Fitting a nanobody to a helical surface of a DUF7696 protein

The site on this DUF7696 family protein from Burkholderiaceae mixes aliphatic and aromatic side chains with charges of both signs. A binder has to cover the greasy parts of these helices without burying a charged group that lacks a partner. All structures and binding outcomes here are computed predictions, not measurements.

The target sequence is: MLLKNNLDTRIAEVIRSRISEERAYFDTSSPQWREQCEAADAATRTERERGVLLSHITETRGHATAERISRNAEAYRKSAIFFLETVSKRPRGGLLTFSANC

The starting nanobody is: QVQLVESGGGSVQAGGSLRLSCAASGSTSSIYTVGWFRQAPGKEREGVAALTTRRRRAYYADSVKGRFTVSLDNAKNTVYLQMNSLKPEDTALYYCAATQLILFGPPGPGDYSYWGQGTQVTVSA

Backbone model:
């Protein structure tokens, strides 16, 4: 079993790196980009810190906004975990597979 | 908000081709990935293909790889699914879906916030 601190640190690293790579392809002044950045930031925090952040967002911007950011942060974390497992393991069959069209 | 409208479905004999279109309107500049899903009667909805709108990374289900191609026309805000060498097993209701989430791989169905109404594809033997 991996130490929880090491996994959380790795998750935060890959999320930050991905957002940094993708910002070149977006209008970073857009509200949609800023909301994705908020969700990514929430995803990189510890569970305790994320809870504090979401409570603040609830108080200042409402429950619906906080719920959306929370769901998106969870999606970012799940995706990062899957990516980290895939880097250390062979890709799974029967699902969508990567094919670059760059 | 984003609206998605599929078109291009129809009936074709095995070995034939169809091109599906997914026209997007509304706040389309926020979309990161468009996906194609399909659902046959009595089966669960399954992912078919996905395309990131900025970097144009494409993902395909193993069952369609080499036969289907996803592409984007930015001027028309339209994503296409070119389906070649069609088989009866490809018969399904095809949906396009869109997400703003910047994920590491193809999004799962729960990650898509916007869905079209679907277009029927029927492939006869």
């Amino acid at each position: 079993m991996l130490l929880k601190n090491n996994l959380d640190t790795r998750i935060a690293e890959v999320i930050r790196s991905r957002i940094s790579e993708e910002r070149a392809y977006f209008d970073t002044s857009s509200p949609q980009w800023r909301e994705q950045c908020e969700a990514a930031d929430a995803a990189t925090r510890t569970e305790r810190e994320r809870g504090v952040l979401l409570s603040h967002i609830t108080e200042t911007r409402g429950h619906a906004t906080a719920e959306r950011i929370s769901r998106n942060a969870e999606a970012y974390r799940k995706s990062a975990i899957f990516f980290l497992e895939t880097v250390s393991k062979r890709p799974r069959g029967g699902l969508l597979t990567f094919s670059a069209n760059c | 908000q984003v609206q998605l409208v599929e078109s291009g479905g129809g009936s074709v004999q095995a070995g034939g081709s169809l091109r599906l279109s997914c026209a997007a309107s509304g706040s389309t500049s926020s979309i990161y990935t468009v996906g194609w899903f399909r659902q046959a009667p009595g089966k669960e909805r399954e992912g078919v293909a996905a395309l990131t709108t900025r970097r144009r990374r494409a993902y395909y289900a193993d069952s369609v790889k080499g036969r289907f191609t996803v592409s984007l026309d930015n001027a028309k805000n339209t994503v296409y699914l070119q389906m070649n060498s069609l088989k009866p097993e490809d018969t399904a209701l095809y949906y396009c879906a869109a997400t703003q989430l910047i994920l590491f791989g193809p999004p799962g169905p729960g990650d898509y916030s916007y869905w079209g109404q679907g277009t029927q594809v029927t492939v006869s033997a």

Numbering is sequential along each chain, with no antibody scheme. Initially, the binder's CDR3 lies against the helices, while CDR1 and CDR2 meet the target between Arg18 and Gln32. Each design is made from the best so far, the parent sequence.

The first design is R55G/F104L. Binder Arg55 forms a salt bridge with target Glu22, and binder Phe104 sits among target Val14, Ile15, Arg18, Ser79, Ala80 and Phe83. The pair is predicted to weaken binding greatly, and no reliable pose emerges. Losing the salt bridge or shrinking the nonpolar contact could be responsible, but the two cannot be separated.

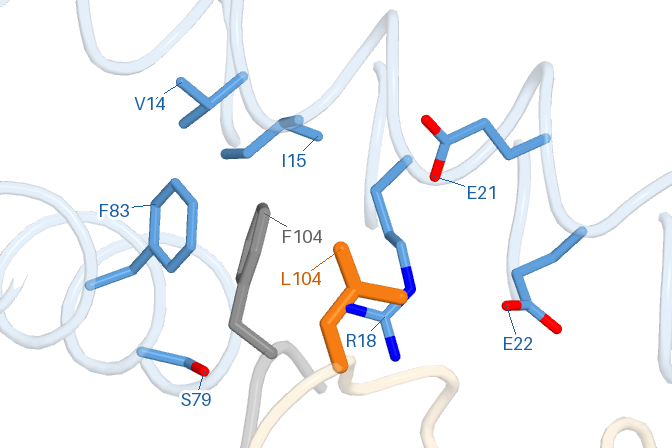
F104L laid onto the parent's pose near target Val14, Ile15 and Phe83, with the old side chain gray, the new one orange and target residues blue. Throughout, dashed lines are the polar contacts of just the one model drawn; a bond that most other predictions lack is treated as absent in the text.

Next comes S30E/Q100R. Binder Ser30 rests on target Gln32, while binder Gln100 only grazes target Gln32 and Gln36. Swap these in and the nanobody ends up a much weaker predicted binder. Glu30 and Arg100 gain backbone hydrogen bonds with target Gln32 and Gln36, respectively, so the contacts do not explain the loss.

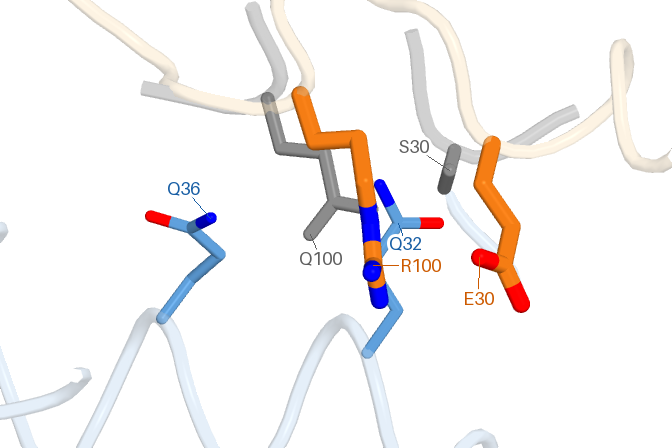
S30E/Q100R beside target Gln32 and Gln36.

In R54K/I102D, the binder's original Arg54 lies against target Tyr25 and Phe26, and its Ile102 nestles among target Ile19, Glu22, Phe26, Trp33 and Tyr76. Computed against the parent sequence, the outcome is strongly negative, with no dependable pose. A carboxylate probably suits this largely nonpolar pocket poorly, especially beside a glutamate, although the lysine may contribute.

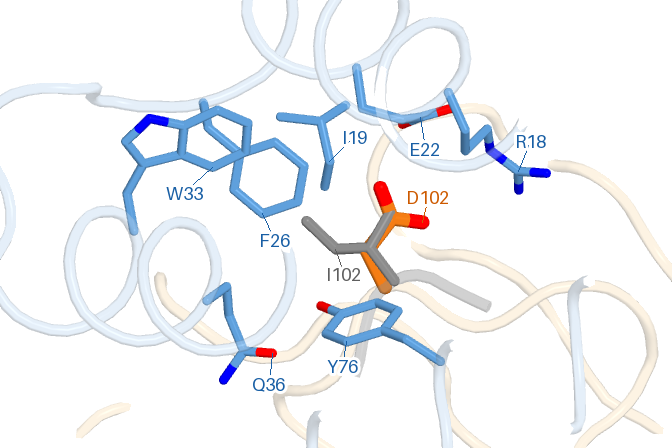
I102D laid onto the parent's pose among target Ile19, Glu22, Phe26 and Trp33.

F104P/P107A replaces the CDR3 ring lying between target Val14 and Phe83, along with a proline that has no steady partner. The variant's predicted affinity is much higher, and it becomes the parent sequence. Pro104 touches target Val14, Arg18, Tyr76, Ser79 and Ala80, and Ala107 reaches target Ser79. The pose shifts: binder Thr52 takes over from Tyr32 in hydrogen bonding to target Glu22, and binder Arg55 meets target Glu21. Proline restricts the backbone, so relocating it may reshape the loop favorably, though neither replacement can be credited alone.

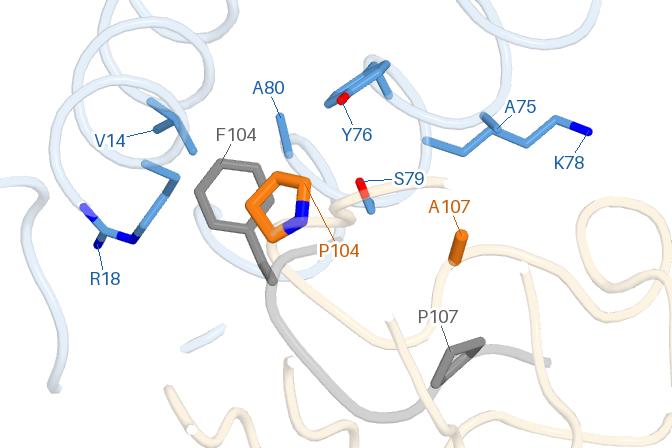
F104P/P107A with target Val14, Arg18, Tyr76, Ser79 and Ala80.

R55L/Q100L puts leucine at two polar positions. Binder Arg55 now pairs with target Glu21 and hydrogen bonds to target Tyr25, while binder Gln100 has a backbone hydrogen bond with target Gln36. The replacements are predicted to weaken binding sharply, leaving the pose uncertain. Leucine's inability to reproduce the arginine's polar interactions is one plausible cause.

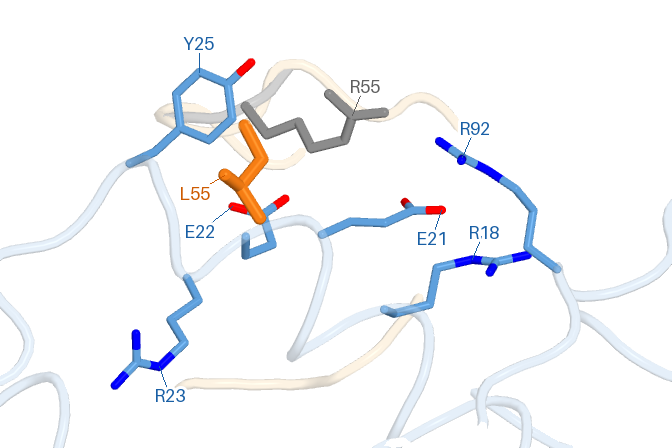
R55L laid onto the parent's pose near target Glu21, Glu22 and Tyr25.

Y32V/L103Y changes binder Tyr32, which leans on target Phe26 and Gln32, and binder Leu103, which touches target Ala75. With these swapped in, modelled binding ends up far weaker, and the nanobody cannot be placed reliably. Tyrosine may be too bulky at 103, but the valine's share is unknown.

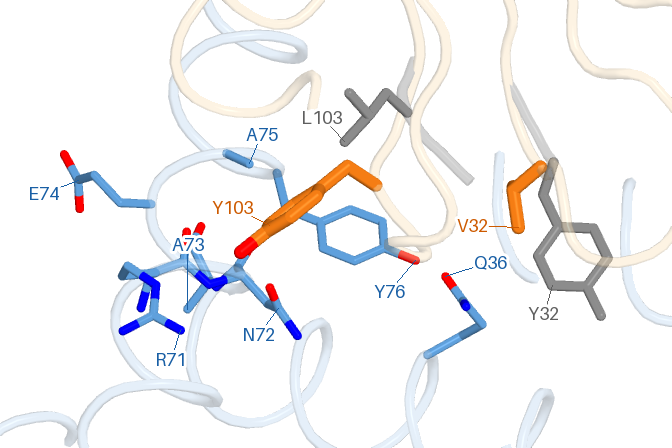
Y32V/L103Y laid onto the parent's pose near target Gln36, Ala75 and Tyr76.

R55K/I102K introduces lysines at the binder's salt bridge to target Glu21 and in the pocket lined by target Ile19, Phe26 and Trp33. The computed outcome is heavily negative for binding, without a convincing pose. Position 55 keeps its charge, so burying a new one at 102 is the likelier problem, though it is not isolated.

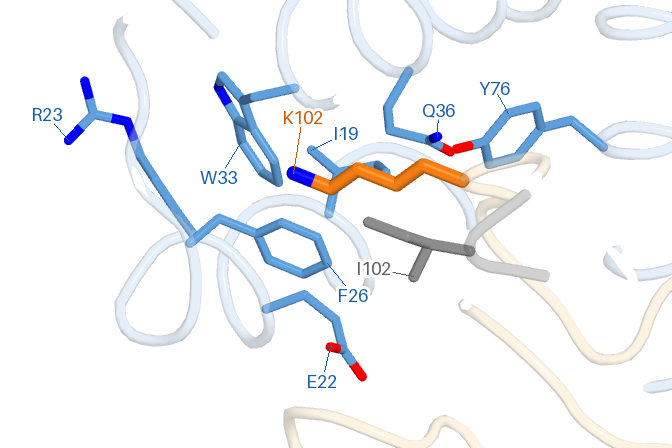
I102K laid onto the parent's pose among target Ile19, Phe26, Trp33 and Tyr76.

Y32M/Y59Q removes two binder rings, the first touching target Phe26 and Gln32, the second target Phe83. Predicted affinity seems about the same, and the parent sequence stays. Met32 keeps both neighbors, while Gln59, in CDR2, contacts target Phe82 and Phe83 and hydrogen bonds to target Thr86. Neither ring appears essential when other contacts stand in.

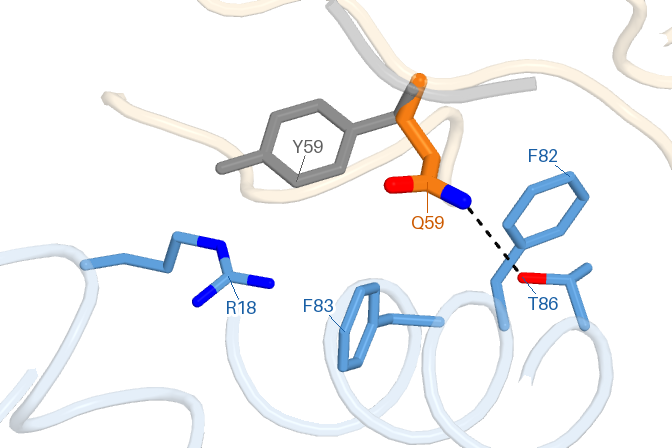
Y59Q beside target Phe82, Phe83 and Thr86.

R54V/I102L alters binder Arg54, which hydrogen bonds to the backbone of target Tyr25, and the isoleucine seated against target Ile19 and Phe26. This design is predicted to weaken binding greatly and yields no trustworthy pose. Valine cannot make that hydrogen bond, and the pocket may also distinguish leucine's branching from isoleucine's.

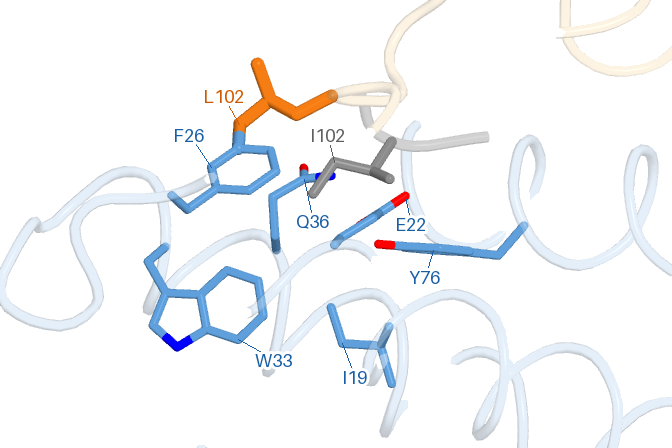
I102L among target Ile19, Phe26, Trp33 and Tyr76.

Y32I changes only the CDR1 tyrosine that rests on target Phe26 and Gln32. Swap it in and the nanobody is expected to bind much like the parent sequence, which is retained. Ile32 keeps only the Phe26 contact, and several interactions elsewhere come and go. A smaller nonpolar side chain apparently suffices.

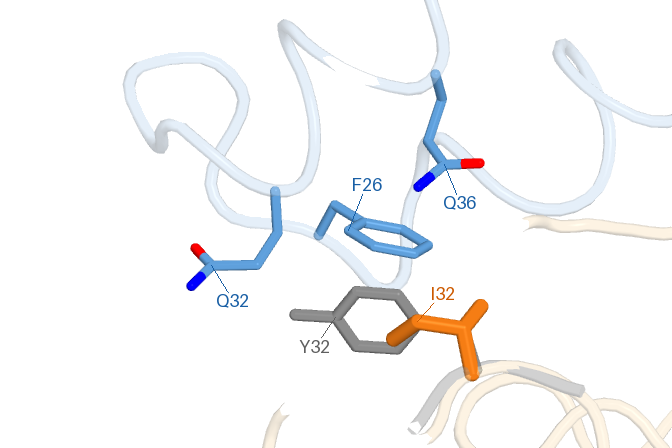
Y32I near target Phe26, Gln32 and Gln36.

Y32R puts a positive charge in that same spot beside target Phe26 and Gln32. Computed against the parent sequence, the result is strongly negative. Arg32 still touches target Phe26, as isoleucine does, so contacts alone do not explain it. The cost may lie in partly stripping water from a charge with no acidic partner.

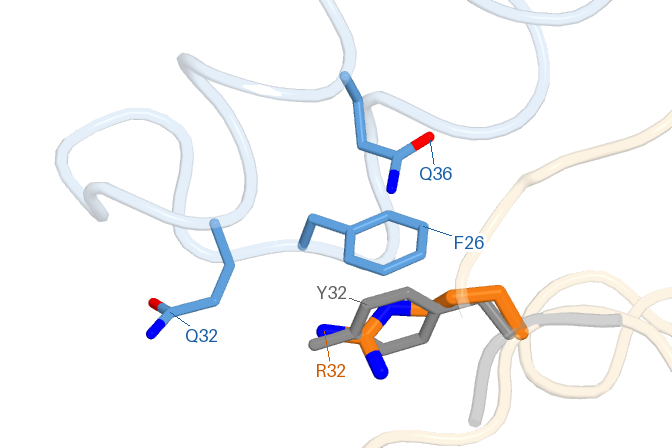
Y32R near target Phe26, Gln32 and Gln36.

P104L replaces the CDR3 proline lying against target Val14, Arg18, Tyr76, Ser79 and Ala80. Its modelled affinity is higher, making it the new parent sequence. Leu104 gives up target Tyr76 but reaches target Ile15 and restores a backbone hydrogen bond with target Ser79, plausibly because leucine has the amide hydrogen that proline lacks. The earlier R55G/F104L loss may therefore reflect the glycine, or the loop's context with Pro107 still present.

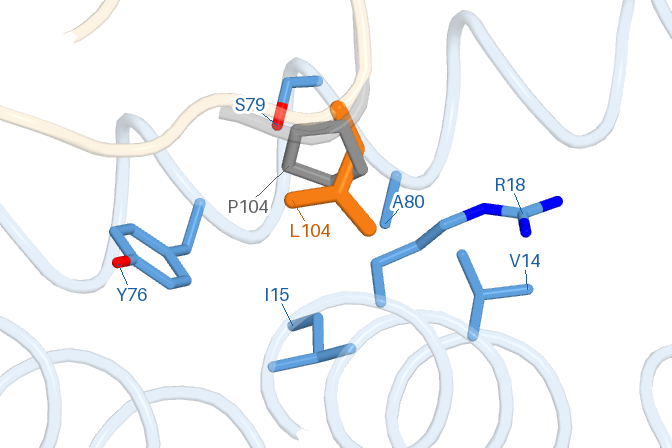
P104L with target Val14, Ile15, Arg18 and Ser79.

L103Y/L104I changes adjacent binder leucines, one on target Ala75 and Ser79, the other in the patch around target Val14 and Ala80. The pair is predicted to weaken binding severely, with no well-defined pose. Both designs carrying Tyr103 fare badly, which suggests crowding there, although a beta-branched residue at 104 could also fit poorly.

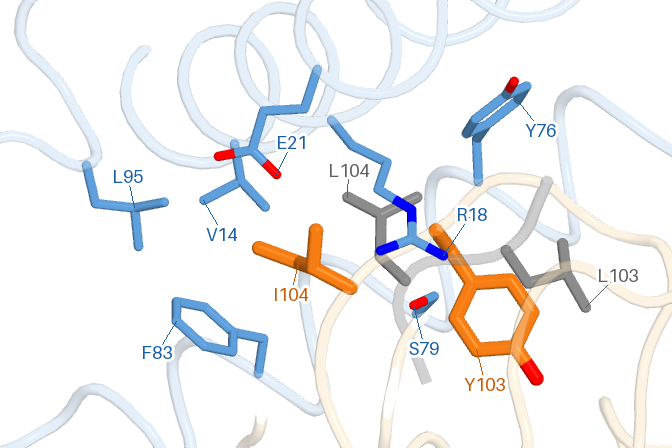
L103Y/L104I near target Val14, Arg18, Tyr76 and Ser79.

R56G removes a CDR2 side chain that has no lasting contact with the target. With glycine swapped in, predicted binding ends up about level, and the replacement is not carried forward. Gly56 finds no partner either, so this position probably contributes little.

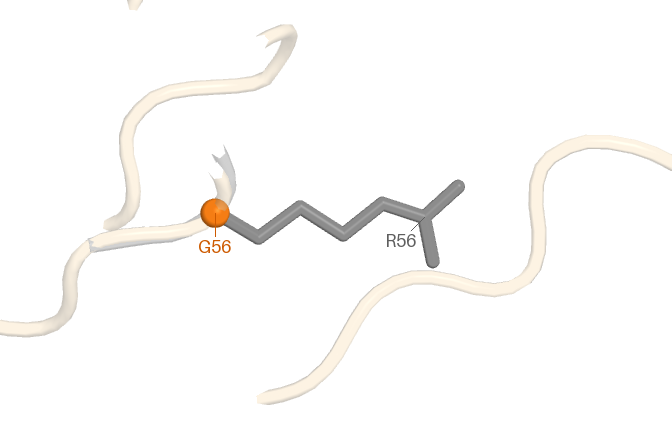
R56G, with no target residue close enough to be drawn.

R55E/A107G reverses the binder charge paired with target Glu21 and removes the methyl group resting on target Ser79. The computed outcome is strongly negative, and the pose is unresolved. Repulsion from target Glu21 and Glu22 is a likely cause, and glycine may also loosen CDR3.

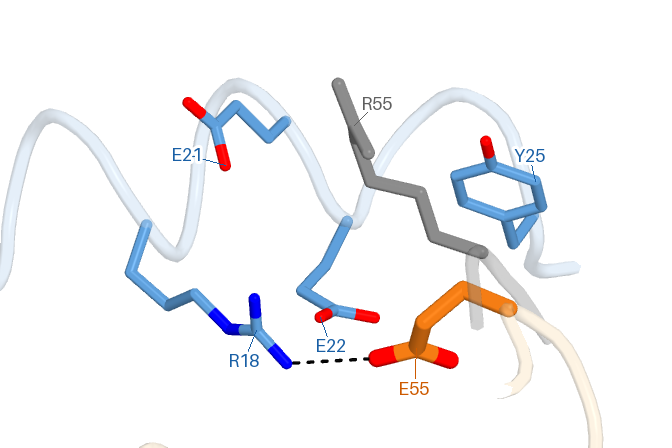
R55E near target Arg18, Glu21, Glu22 and Tyr25.

Y32A/G108D trims the binder ring on target Phe26 and Gln32 and replaces a CDR3 glycine that has no steady contact. The variant's predicted affinity is higher, and it becomes the parent sequence. Ala32 only brushes target Phe26, while Asp108 forms a salt bridge with target Lys78. Binder Tyr59 also gains a hydrogen bond to target Arg18. The new charge pair is an attractive explanation, but neither replacement is tested alone.

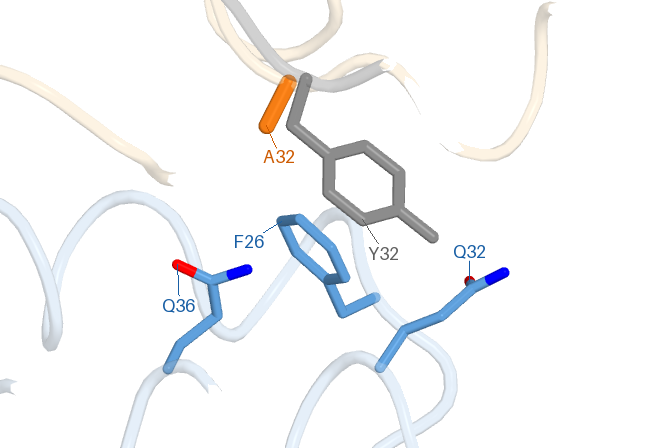
Y32A near target Phe26, Gln32 and Gln36.

L103D puts an acid where the binder's leucine covers target Ala75 and Ser79. It is predicted to weaken binding. Asp103 lies against target Arg18 but also near target Glu22, and binder Gln100 and Ile102 lose their backbone hydrogen bonds with target Gln36. Repulsion and lost nonpolar packing probably outweigh any attraction to the arginine.

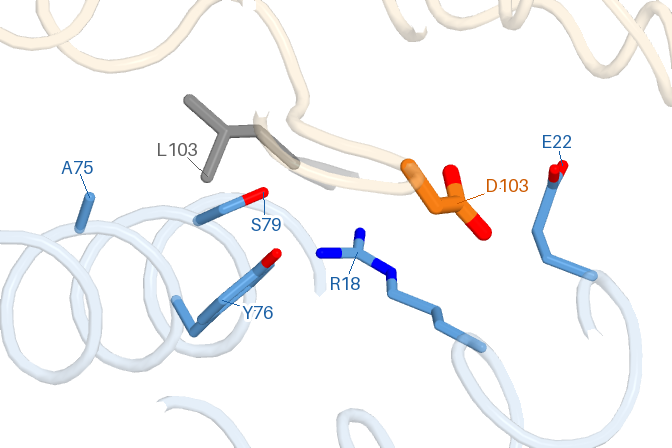
L103D with target Arg18, Glu22, Ala75 and Ser79.

L101Y/I102Y enlarges binder Leu101, which touches target Asn72, and Ile102, enclosed by target Ile19, Glu22, Phe26, Gln36 and Tyr76. Swap in both rings and expected binding ends up far weaker, with no credible pose. Overfilling the pocket at 102 is a reasonable guess, though position 101 may share the blame.

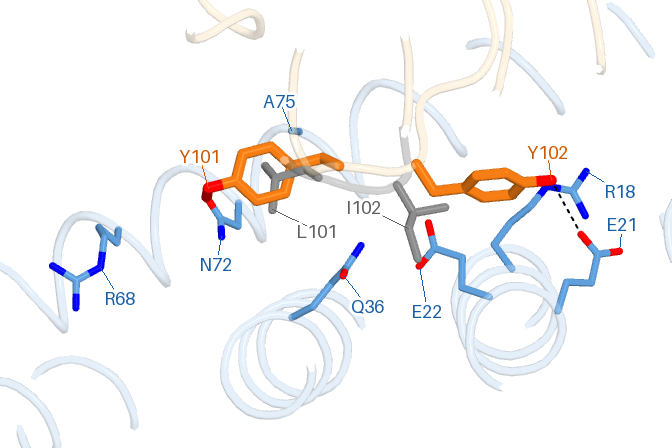
L101Y/I102Y near target Glu22, Gln36, Asn72 and Ala75.

The best design overall is Y32A/F104L/P107A/G108D, predicted to bind far better than the start, with a confidently modelled interface. Its sequence is: QVQLVESGGGSVQAGGSLRLSCAASGSTSSIATVGWFRQAPGKEREGVAALTTRRRRAYYADSVKGRFTVSLDNAKNTVYLQMNSLKPEDTALYYCAATQLILLGPADPGDYSYWGQGTQVTVSA

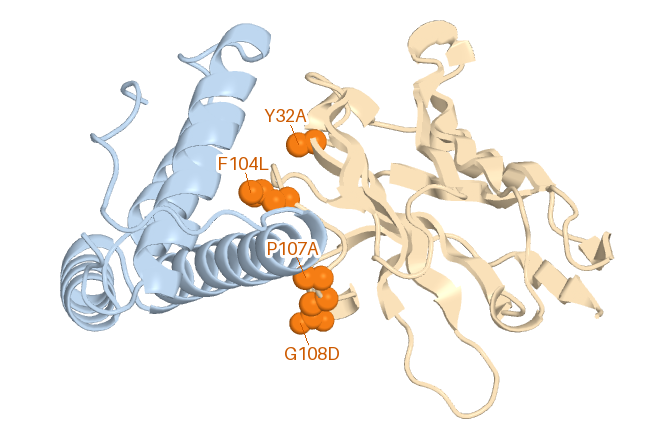
The whole final complex, with the target pale blue, the binder pale orange and side chains that differ from the start as orange spheres.

Against this target, the predictions favor an aliphatic CDR3 core: Ile102 among target Ile19, Phe26 and Tyr76, Leu103 on target Ala75 and Ser79, and Leu104 against target Val14 and Ala80, with its backbone free to hydrogen bond to Ser79. Beside this core, the binder's small Ala107 fits against target Lys78 and Phe82.

Around the core they favor matched charges and hydrogen bonds. Binder Arg55 and Arg57 pair with target Glu21, binder Asp108 and Asp111 with target Lys78, and binder Gln100 bonds to target Glu35 and Gln36, while binder Arg54 covers target Tyr25 and Phe26. Binder position 56 can lose its side chain, and position 32 accepts isoleucine, or methionine or alanine in the combinations tried.

The clearest things to avoid in the binder are arginine at 32 and aspartate at 103. Every design that replaces Arg54, Arg55, Gln100 or Ile102, or puts tyrosine at 103, is also predicted to bind much more weakly. Those replacements all come in pairs, so the case for keeping any one of these residues is suggestive.